The target is a helix-turn-helix protein from an unclassified Candidatus Kentron, possibly a single domain of it.

Target sequence: MIPHVLRLTGCPPPKKPLQPARNTHPIVRRIFLEANEMGWTRRRLAYEMNVDTRTIRRWERGEGLMPRIDQVAGILERMGLSLGVEDA

Starting nanobody, numbered sequentially along the chain: QVQLVETGGGLVQPGGSLKLSCAASGSISGIILQGWYRQAPGKQRELVATMLGRSPTISEDSVKGRFTISRDNAKNTVYLQMNSLKPEDTAVYYCNAVKLGDSFADYWGQGTQVTVSS

Predicted starting complex, target first:
Amino acid sequence: MIPHVLRLTGCPPPKKPLQPARNTHPIVRRIFLEANEMGWTRRRLAYEMNVDTRTIRRWERGEGLMPRIDQVAGILERMGLSLGVEDA
Amino acid sequence: QVQLVETGGGLVQPGGSLKLSCAASGSISGIILQGWYRQAPGKQRELVATMLGRSPTISEDSVKGRFTISRDNAKNTVYLQMNSLKPEDTAVYYCNAVKLGDSFADYWGQGTQVTVSS
Repeated sequence: MIPHVLRLTGCPPPKKPLQPARNTHPIVRRIFLEANEMGWTRRRLAYEMNVDTRTIRRWERGEGLMPRIDQVAGILERMGLSLGVEDA
Repeated sequence: QVQLVETGGGLVQPGGSLKLSCAASGSISGIILQGWYRQAPGKQRELVATMLGRSPTISEDSVKGRFTISRDNAKNTVYLQMNSLKPEDTAVYYCNAVKLGDSFADYWGQGTQVTVSS
């Protein structure tokens, strides 16, 4: 089947991006947006943050406790980012 | 406390441009993330663009290539340059800042109206 062969030899199917709810805290939303830029799955983000995927899903839905400062700093570092700019 | 004041909104024709400003004052030491959100009538507030320290800025897909967030550190002011405006961009635009403390604290401005209409 011609479409099947083209799919096997062409581009992979698009990944489903993480979709944080509109009520997520701005810093949490930035983490999910960065993960999307990197092509990370929810499982990959959970692994890198050392939490289970249920925790990621709760944060994605804007539920539960905020991640701790050390969790946020750690994941941004693993993504090659740093929290602050010491401009002031 | 951090105070955020948005200016620069107004009425503009489709295809036009506006530049919004968000001046921050008060205890601004420790702000790590800044951004622009918007809320159209009957809709939830949504992210437009965000800036994290020196990291690359991120814009929502619907405004990529059209809107640019930037910062003037000397003035403690964040900007949103909006080009190629569409009626769908009509909303109240809010500035956001996240400050690092014992936890993350976020602050919001009062908003500035942007209306795109022929």

All structures and binding effects here are computed predictions, not experimental measurements.

Q: Is there any binding benefit from T57I?

A: No predicted benefit, and no harm. Thr57, in the binder's CDR2, has no steady target contact, while isoleucine there packs against the target's Arg30, Leu33 and Glu34. The binder's Ser55 also gains hydrogen bonds to Arg30. However, its Pro56 loses a backbone hydrogen bond to that arginine, and its Ile58 lets go of Arg30 and Leu33. The loop seems to trade one grip for another, so the starting design remains the template, the best design so far.

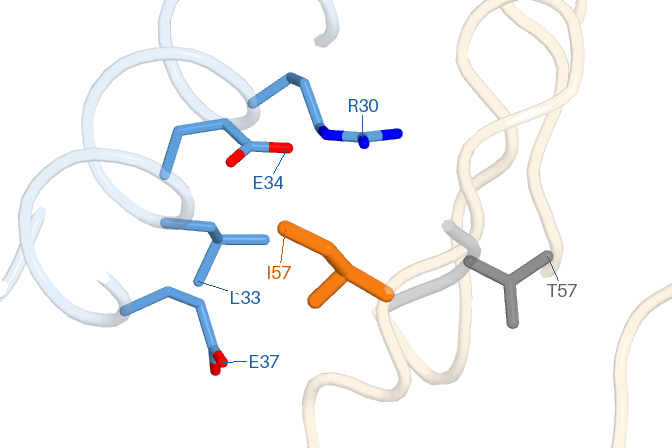
T57I beside the target's Arg30, Leu33, Glu34 and Glu37, with the old side chain in gray, the new one in orange and target residues in blue. The close-ups each come from a single predicted structure, whose polar contacts are dashed; the text counts only contacts that most of the models share.

Q: Does binding get worse or better with G101A?

A: Most likely neither, according to the prediction. Gly101 in the binder's CDR3 only grazes the target's Ile69, and alanine does the same. The extra methyl group appears to find little to do, and the template keeps its glycine.

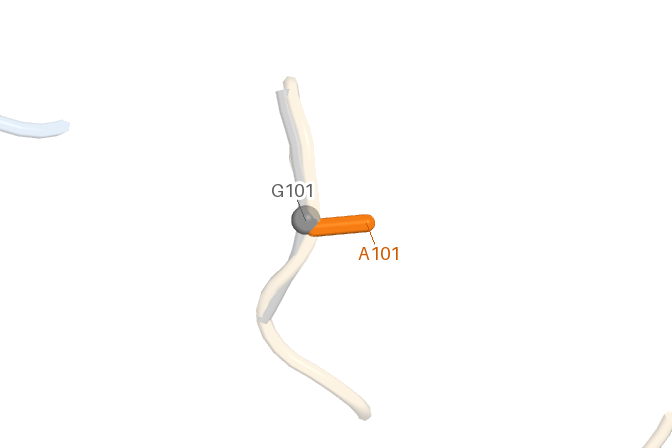
G101A, with no target residue close enough to be drawn.

Q: Is S103G an upgrade?

A: Yes, a predicted upgrade, and it becomes the template. Ser103 in CDR3 brushes the target's Ile69, and glycine brushes the target's Met66 instead. The gains come elsewhere. The binder's Phe104 and Thr50 form backbone hydrogen bonds with the target's His25 and Arg30, respectively, and its Arg54 forms a salt bridge with the target's Glu86. Glycine allows backbone angles that other residues resist, which may help the binder settle into place.

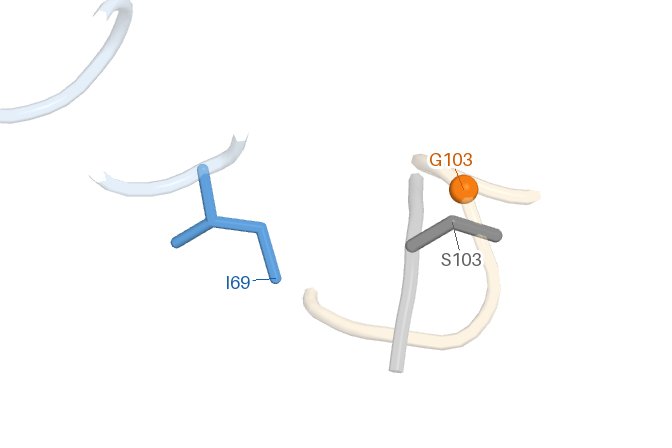
S103G and the target's Ile69.

Q: With Gly103 in place, does T57I bring any benefit?

A: None. This time it is predicted to be a large liability. The template's Thr57 lightly touches the target's Arg30, but with isoleucine the binder cannot be placed on the target with confidence, leaving no contacts to explain the drop. A change tolerated in one background can evidently be costly in another, and Thr57 stays.

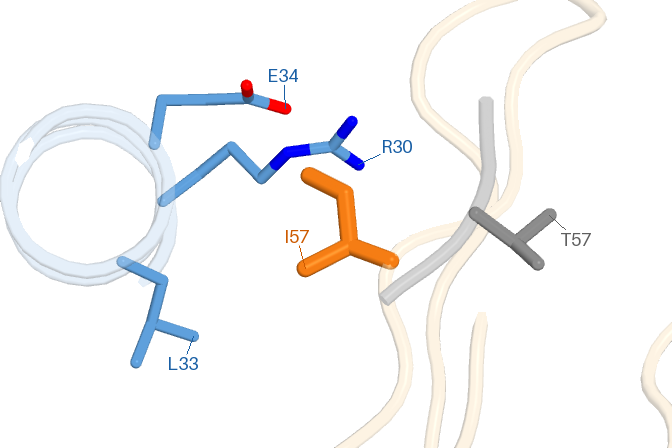
T57I, laid onto the earlier design's pose, near the target's Arg30, Leu33 and Glu34.

Q: Is binding worse or better with the D106R variant?

A: Much worse, in the prediction. Asp106 in the binder's CDR3 rests against the target's His25, and the arginine variant finds no reliable binding position. A short, negative side chain has become a long, positive one next to an arginine-rich stretch of the target. Either size or charge could be responsible.

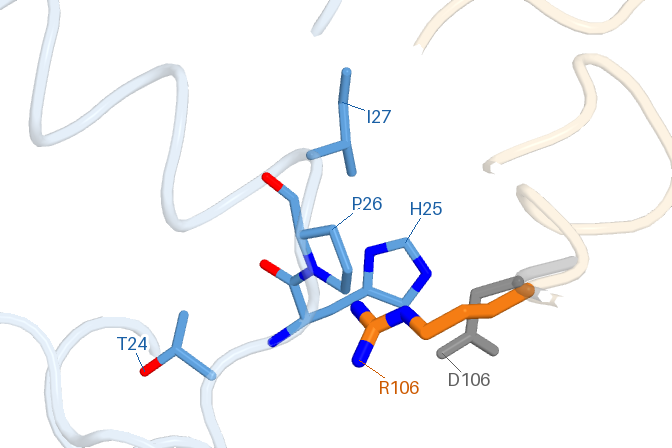
D106R, laid onto the earlier design's pose, near the target's Thr24, His25, Pro26 and Ile27.

Q: Does L52W count as an upgrade?

A: No, it is a large predicted downgrade. Leu52 in CDR2 packs against the target's Arg30 and Leu76. Tryptophan keeps those contacts, reaches the target's Ile27, Leu81, Ser82 and Leu83, and hydrogen-bonds to the Ser82 backbone. Meanwhile, the binder's Thr50 loses its backbone hydrogen bond to Arg30. The bulky ring may touch more of the target at the cost of pushing its own loop out of position.

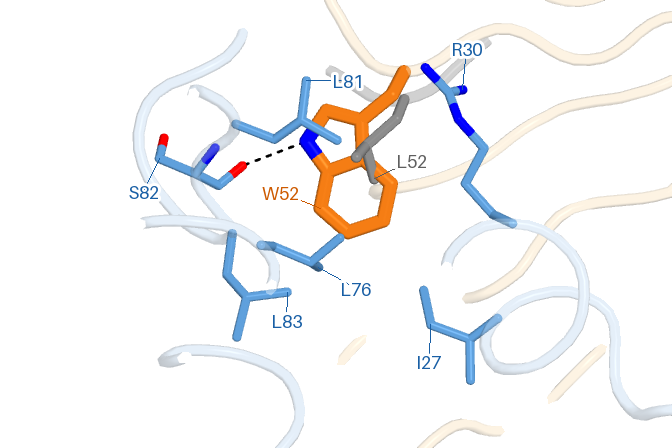
L52W among the target's Ile27, Arg30, Leu76, Leu81, Ser82 and Leu83.

Q: Any binding benefit from V98L?

A: None, and the predicted cost is large. Val98 in the binder's CDR3 packs against the target's His25 and Pro26, where a loop runs into a helix. With leucine, no convincing complex emerges. Both side chains are hydrophobic, so this suggests that the spot depends on valine's compact shape.

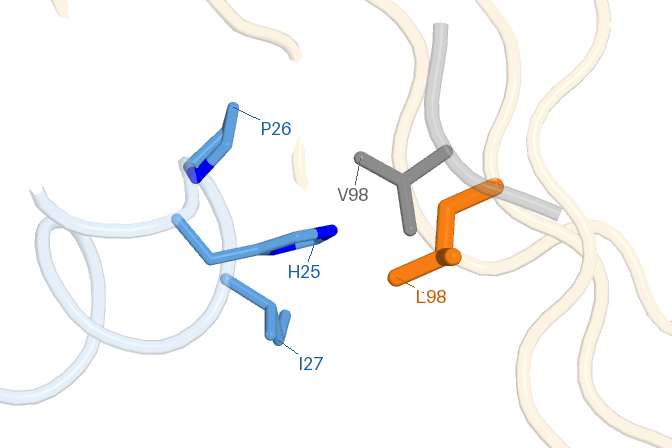
V98L beside the target's His25, Pro26 and Ile27.

Q: Which way does binding move with G53T?

A: It is predicted to get worse. Gly53 in CDR2 skims the target's Leu83, whereas threonine skims the target's Glu86. The binder's Arg54 picks up packing on the target's Gly84, but its Thr50 loses both its packing and its backbone hydrogen bond with Arg30. A branched residue in place of glycine may reshape the loop and draw it away from that arginine.

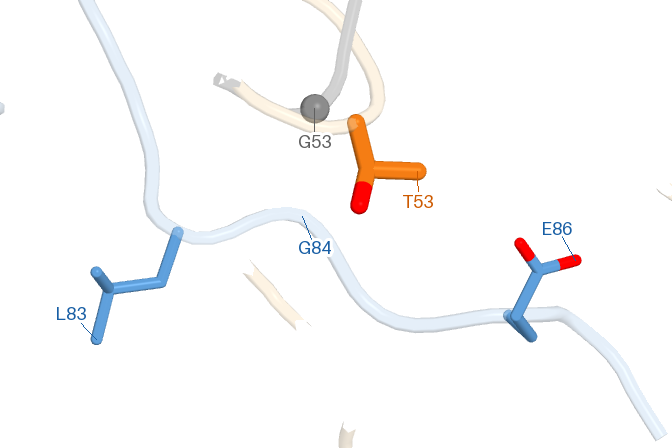
G53T near the target's Leu83, Gly84 and Glu86.

Q: Is A105P an upgrade?

A: Yes, a predicted upgrade, and it joins S103G in the template. Neither alanine nor proline at this CDR3 position has a steady contact with the target, so the contacts don't explain the gain. One possibility is that proline's rigid ring steadies the backbone between the binder's Phe104 and Asp106, both of which do touch the target.

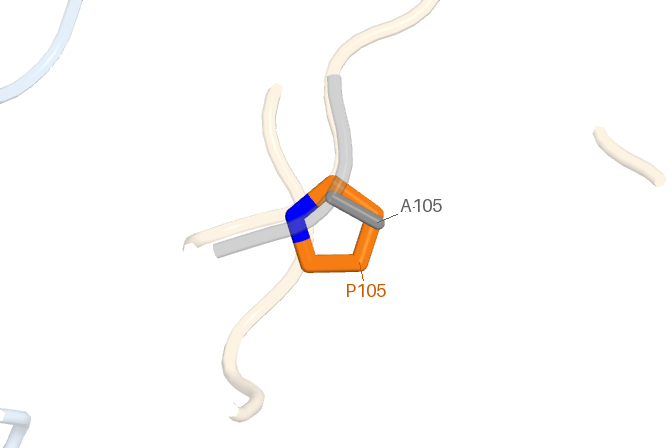
A105P, with no target residue near enough to be shown.

Q: Does binding gain anything from L52V?

A: No, it is a predicted liability. In the current template, Leu52 spans the target's Arg30, Leu76 and Leu81. Valine reaches only Arg30, and the binder's Thr50 stops packing on that residue. Although still hydrophobic, valine is probably too short to cover the target's leucines.

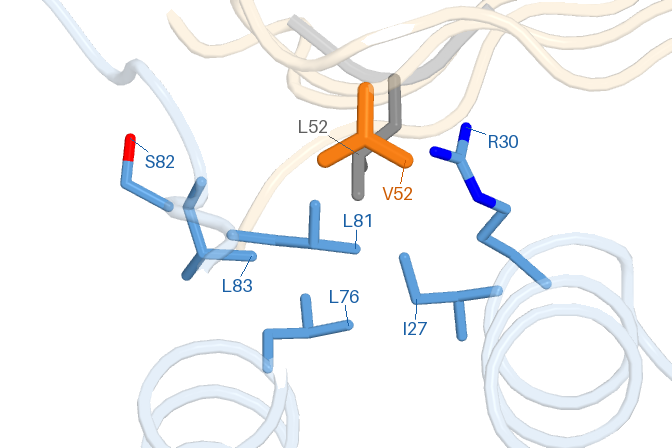
L52V with the target's Ile27, Arg30, Leu76, Leu81, Ser82 and Leu83.

Q: Does V98Q make binding worse or better?

A: Far worse, by the model's estimate. Valine packs on the target's His25 and Pro26, while the glutamine variant has no dependable placement. Glutamine is polar and leucine is not, yet both fare badly here. Each is longer than valine and lacks its branch next to the backbone, which points to shape as the likely constraint.

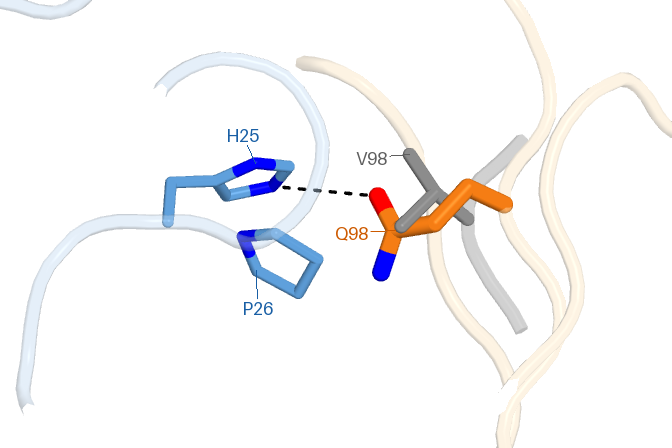
V98Q next to the target's His25 and Pro26.

Q: Would L52A be an upgrade?

A: No, the prediction is a steep downgrade. Alanine gives up leucine's packing on the target's Leu76 and Leu81 and keeps only a faint touch on Arg30. Over in CDR3, the binder's Leu100 also loses the target's Ile69. Trimming this side chain further than valine costs more, as one would expect if it leaves a larger gap.

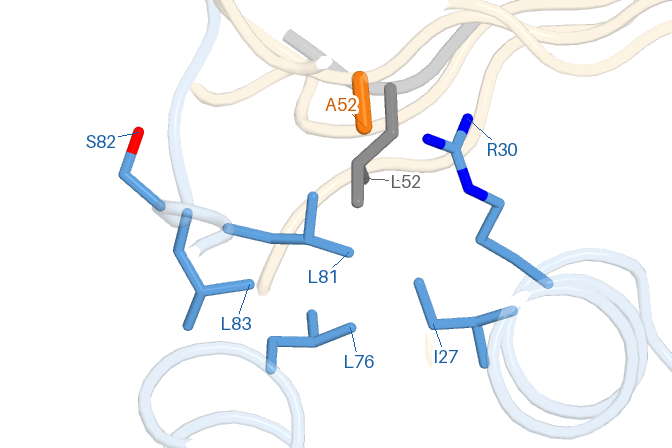
L52A facing the target's Ile27, Arg30, Leu76, Leu81, Ser82 and Leu83.

Q: Is there a binding benefit from L100Y?

A: Neither benefit nor harm is predicted. Leu100 in CDR3 packs on the target's Ile69, and tyrosine holds that contact while extending to the target's Leu83. There seems to be room for a ring, but the added reach brings no clear reward, so the template keeps leucine.

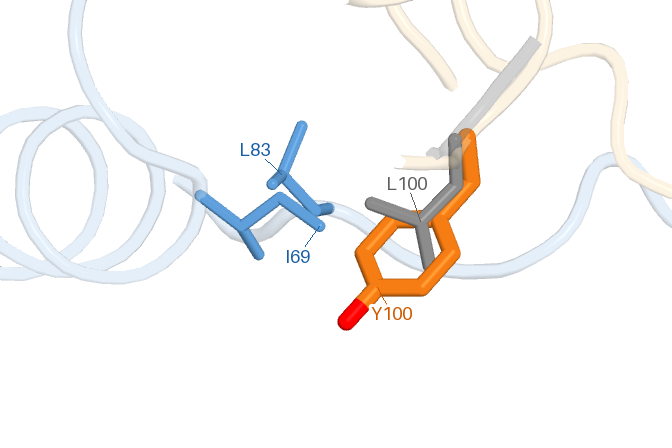
L100Y with the target's Ile69 and Leu83.

Q: Is the P56Y variant worse or better at binding?

A: It is predicted to be much worse. Pro56 in CDR2 makes a backbone hydrogen bond to the target's Arg30, and with tyrosine the modelled complex becomes too uncertain to read. Tyrosine has the same backbone carbonyl to offer, so the trouble may lie in its bulk or in losing the loop shape that proline imposes.

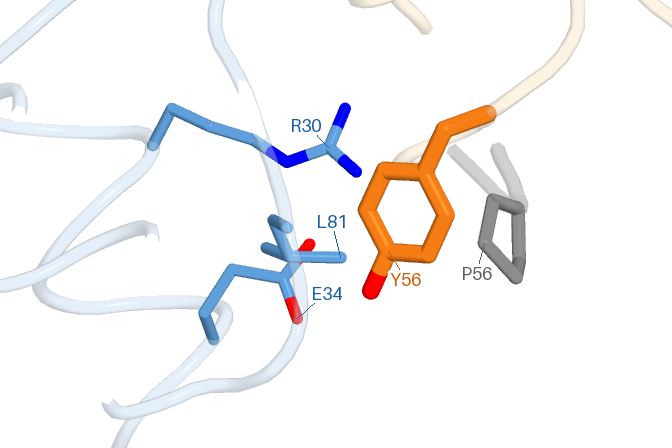
P56Y, laid onto the earlier design's pose, near the target's Arg30, Glu34 and Leu81.

Q: Is F104Y an upgrade?

A: No, a predicted downgrade. Phe104 in CDR3 lies against a hydrophobic patch formed by the target's Ile27, Met66, Ile69 and Val72, and makes a backbone hydrogen bond to the target's His25. Tyrosine keeps all this, adds packing on His25, and hydrogen-bonds to the target's backbone at Pro67, Arg68 and Ile69. These contacts alone don't account for the loss. Burying a hydroxyl means stripping away its water, and the new bonds may not repay that cost.

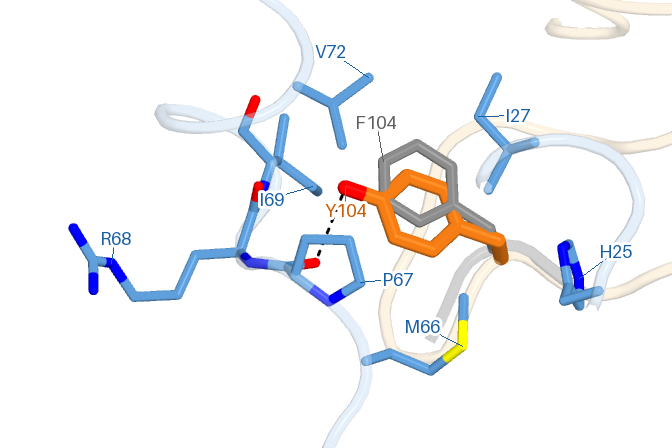
F104Y among the target's His25, Ile27, Met66, Pro67, Arg68, Ile69 and Val72.

Q: Any benefit to binding from S55M?

A: None. It is modelled as a liability. Ser55 in CDR2 is in only light contact with the target's Arg30, Leu81 and Ser82. Methionine packs on Leu81 and makes a backbone hydrogen bond to Arg30, but the salt bridge between the binder's framework Lys64 and the target's Glu37 disappears. The longer side chain may shift the binder enough to outweigh its local gains.

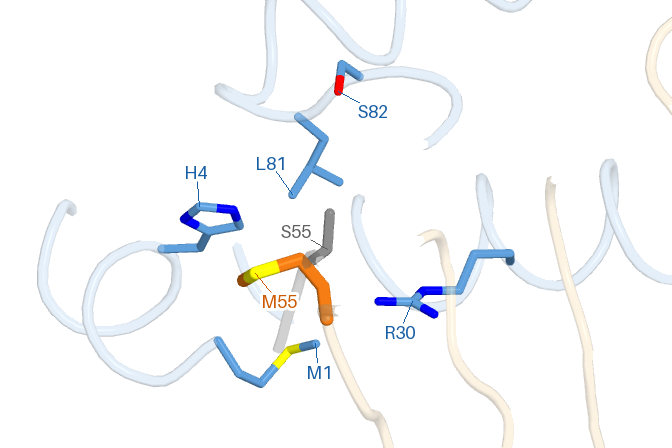
S55M near the target's Met1, His4, Arg30, Leu81 and Ser82.

Q: Does binding get worse or better with T50A?

A: Worse, the prediction says. Thr50 in CDR2 packs on the target's Arg30 and shares a backbone hydrogen bond with it, while alanine hardly reaches it. The binder's Leu33 also loses Arg30, and its Ile58 loses the target's Glu34. Threonine appears to help seat several neighbors against this helix.

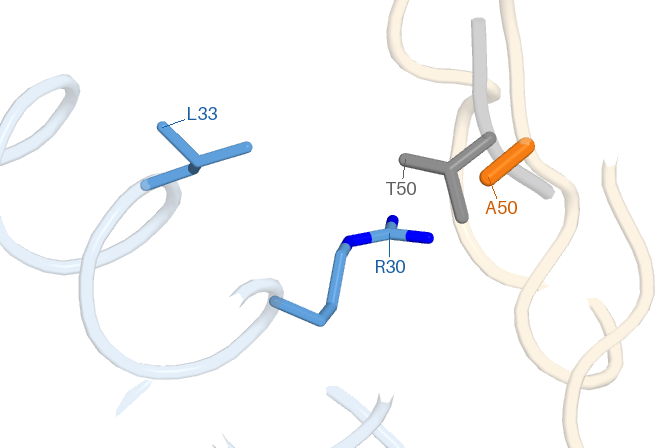
T50A beside the target's Arg30 and Leu33.

Q: Is N96V an upgrade?

A: No, it is a large predicted downgrade. Asn96, at the base of the binder's CDR3, packs on the target's Pro26, and the valine variant yields no trustworthy arrangement. A hydrophobic residue might seem a natural partner for proline, but asparagine's flat, polar amide may fit better or support the binder's own loop.

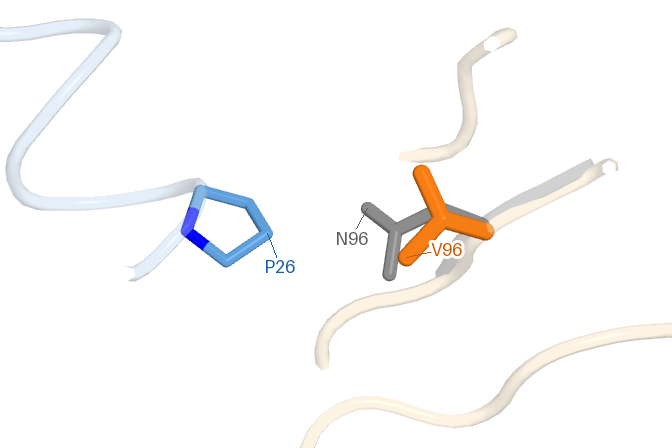
N96V, laid onto the earlier design's pose, beside the target's Pro26.

Q: Does L52E offer any binding benefit?

A: None, with a heavy predicted penalty. Glutamate forms a salt bridge with the target's Arg30, packs on its Leu83 and hydrogen-bonds to its Gly84 backbone, but gives up leucine's hold on Leu76 and Leu81. The binder's Thr50 stops packing on Arg30, and its Lys64 loses the salt bridge to the target's Glu37. Taken with tryptophan, valine and alanine, this suggests that the site needs both leucine's size and its hydrophobic character.

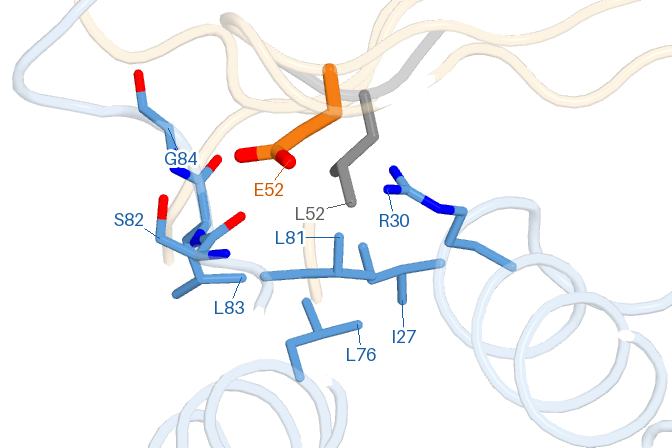
L52E among the target's Ile27, Arg30, Leu76, Leu81, Ser82, Leu83 and Gly84.

The best design overall carries S103G and A105P. It is predicted to bind far better than the starting nanobody, though confidence in its modelled interface is only moderate.

Final sequence: QVQLVETGGGLVQPGGSLKLSCAASGSISGIILQGWYRQAPGKQRELVATMLGRSPTISEDSVKGRFTISRDNAKNTVYLQMNSLKPEDTAVYYCNAVKLGDGFPDYWGQGTQVTVSS

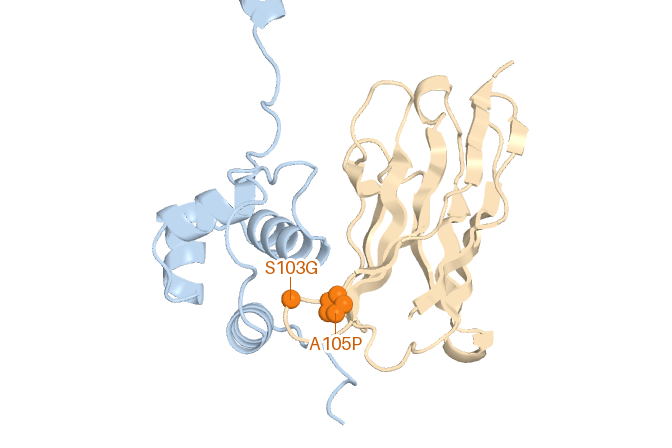
The whole final complex, with the target in pale blue, the binder in pale orange and the side chains that differ from the start as orange spheres.

For this target, the predictions favor a close fit around the helix bearing Pro26 and Arg30. In the binder's CDR2, that means threonine at 50 and proline at 56 to engage Arg30, and a medium-sized hydrophobic leucine at 52 to reach the target's Leu76 and Leu81. Glycine at 53, serine at 55 and threonine at 57 are best left alone. The binder's Leu33 and Ile58 add packing along the helix, and its Asp61 and Lys64 pair with the target's Lys16 and Glu37, though none of these was varied.

In CDR3, the predictions favor compact residues against the target's His25 and Pro26: asparagine at 96, valine at 98 and aspartate at 106. Position 104 prefers phenylalanine's nonpolar ring on the target's Ile27, Met66, Ile69 and Val72, while 100 accepts leucine or tyrosine. Both improvements flank Phe104 and barely meet the target, if at all, which suggests that glycine at 103 and proline at 105 work through loop shape.

The changes to avoid, by these predictions, are longer side chains at 98, valine at 96, arginine at 106, a ring-bearing tyrosine at 56 or 104, and anything that shrinks, enlarges or charges Leu52. Extra contacts are a poor guide here, especially when they come at the expense of the binder's existing hold on the target's Arg30.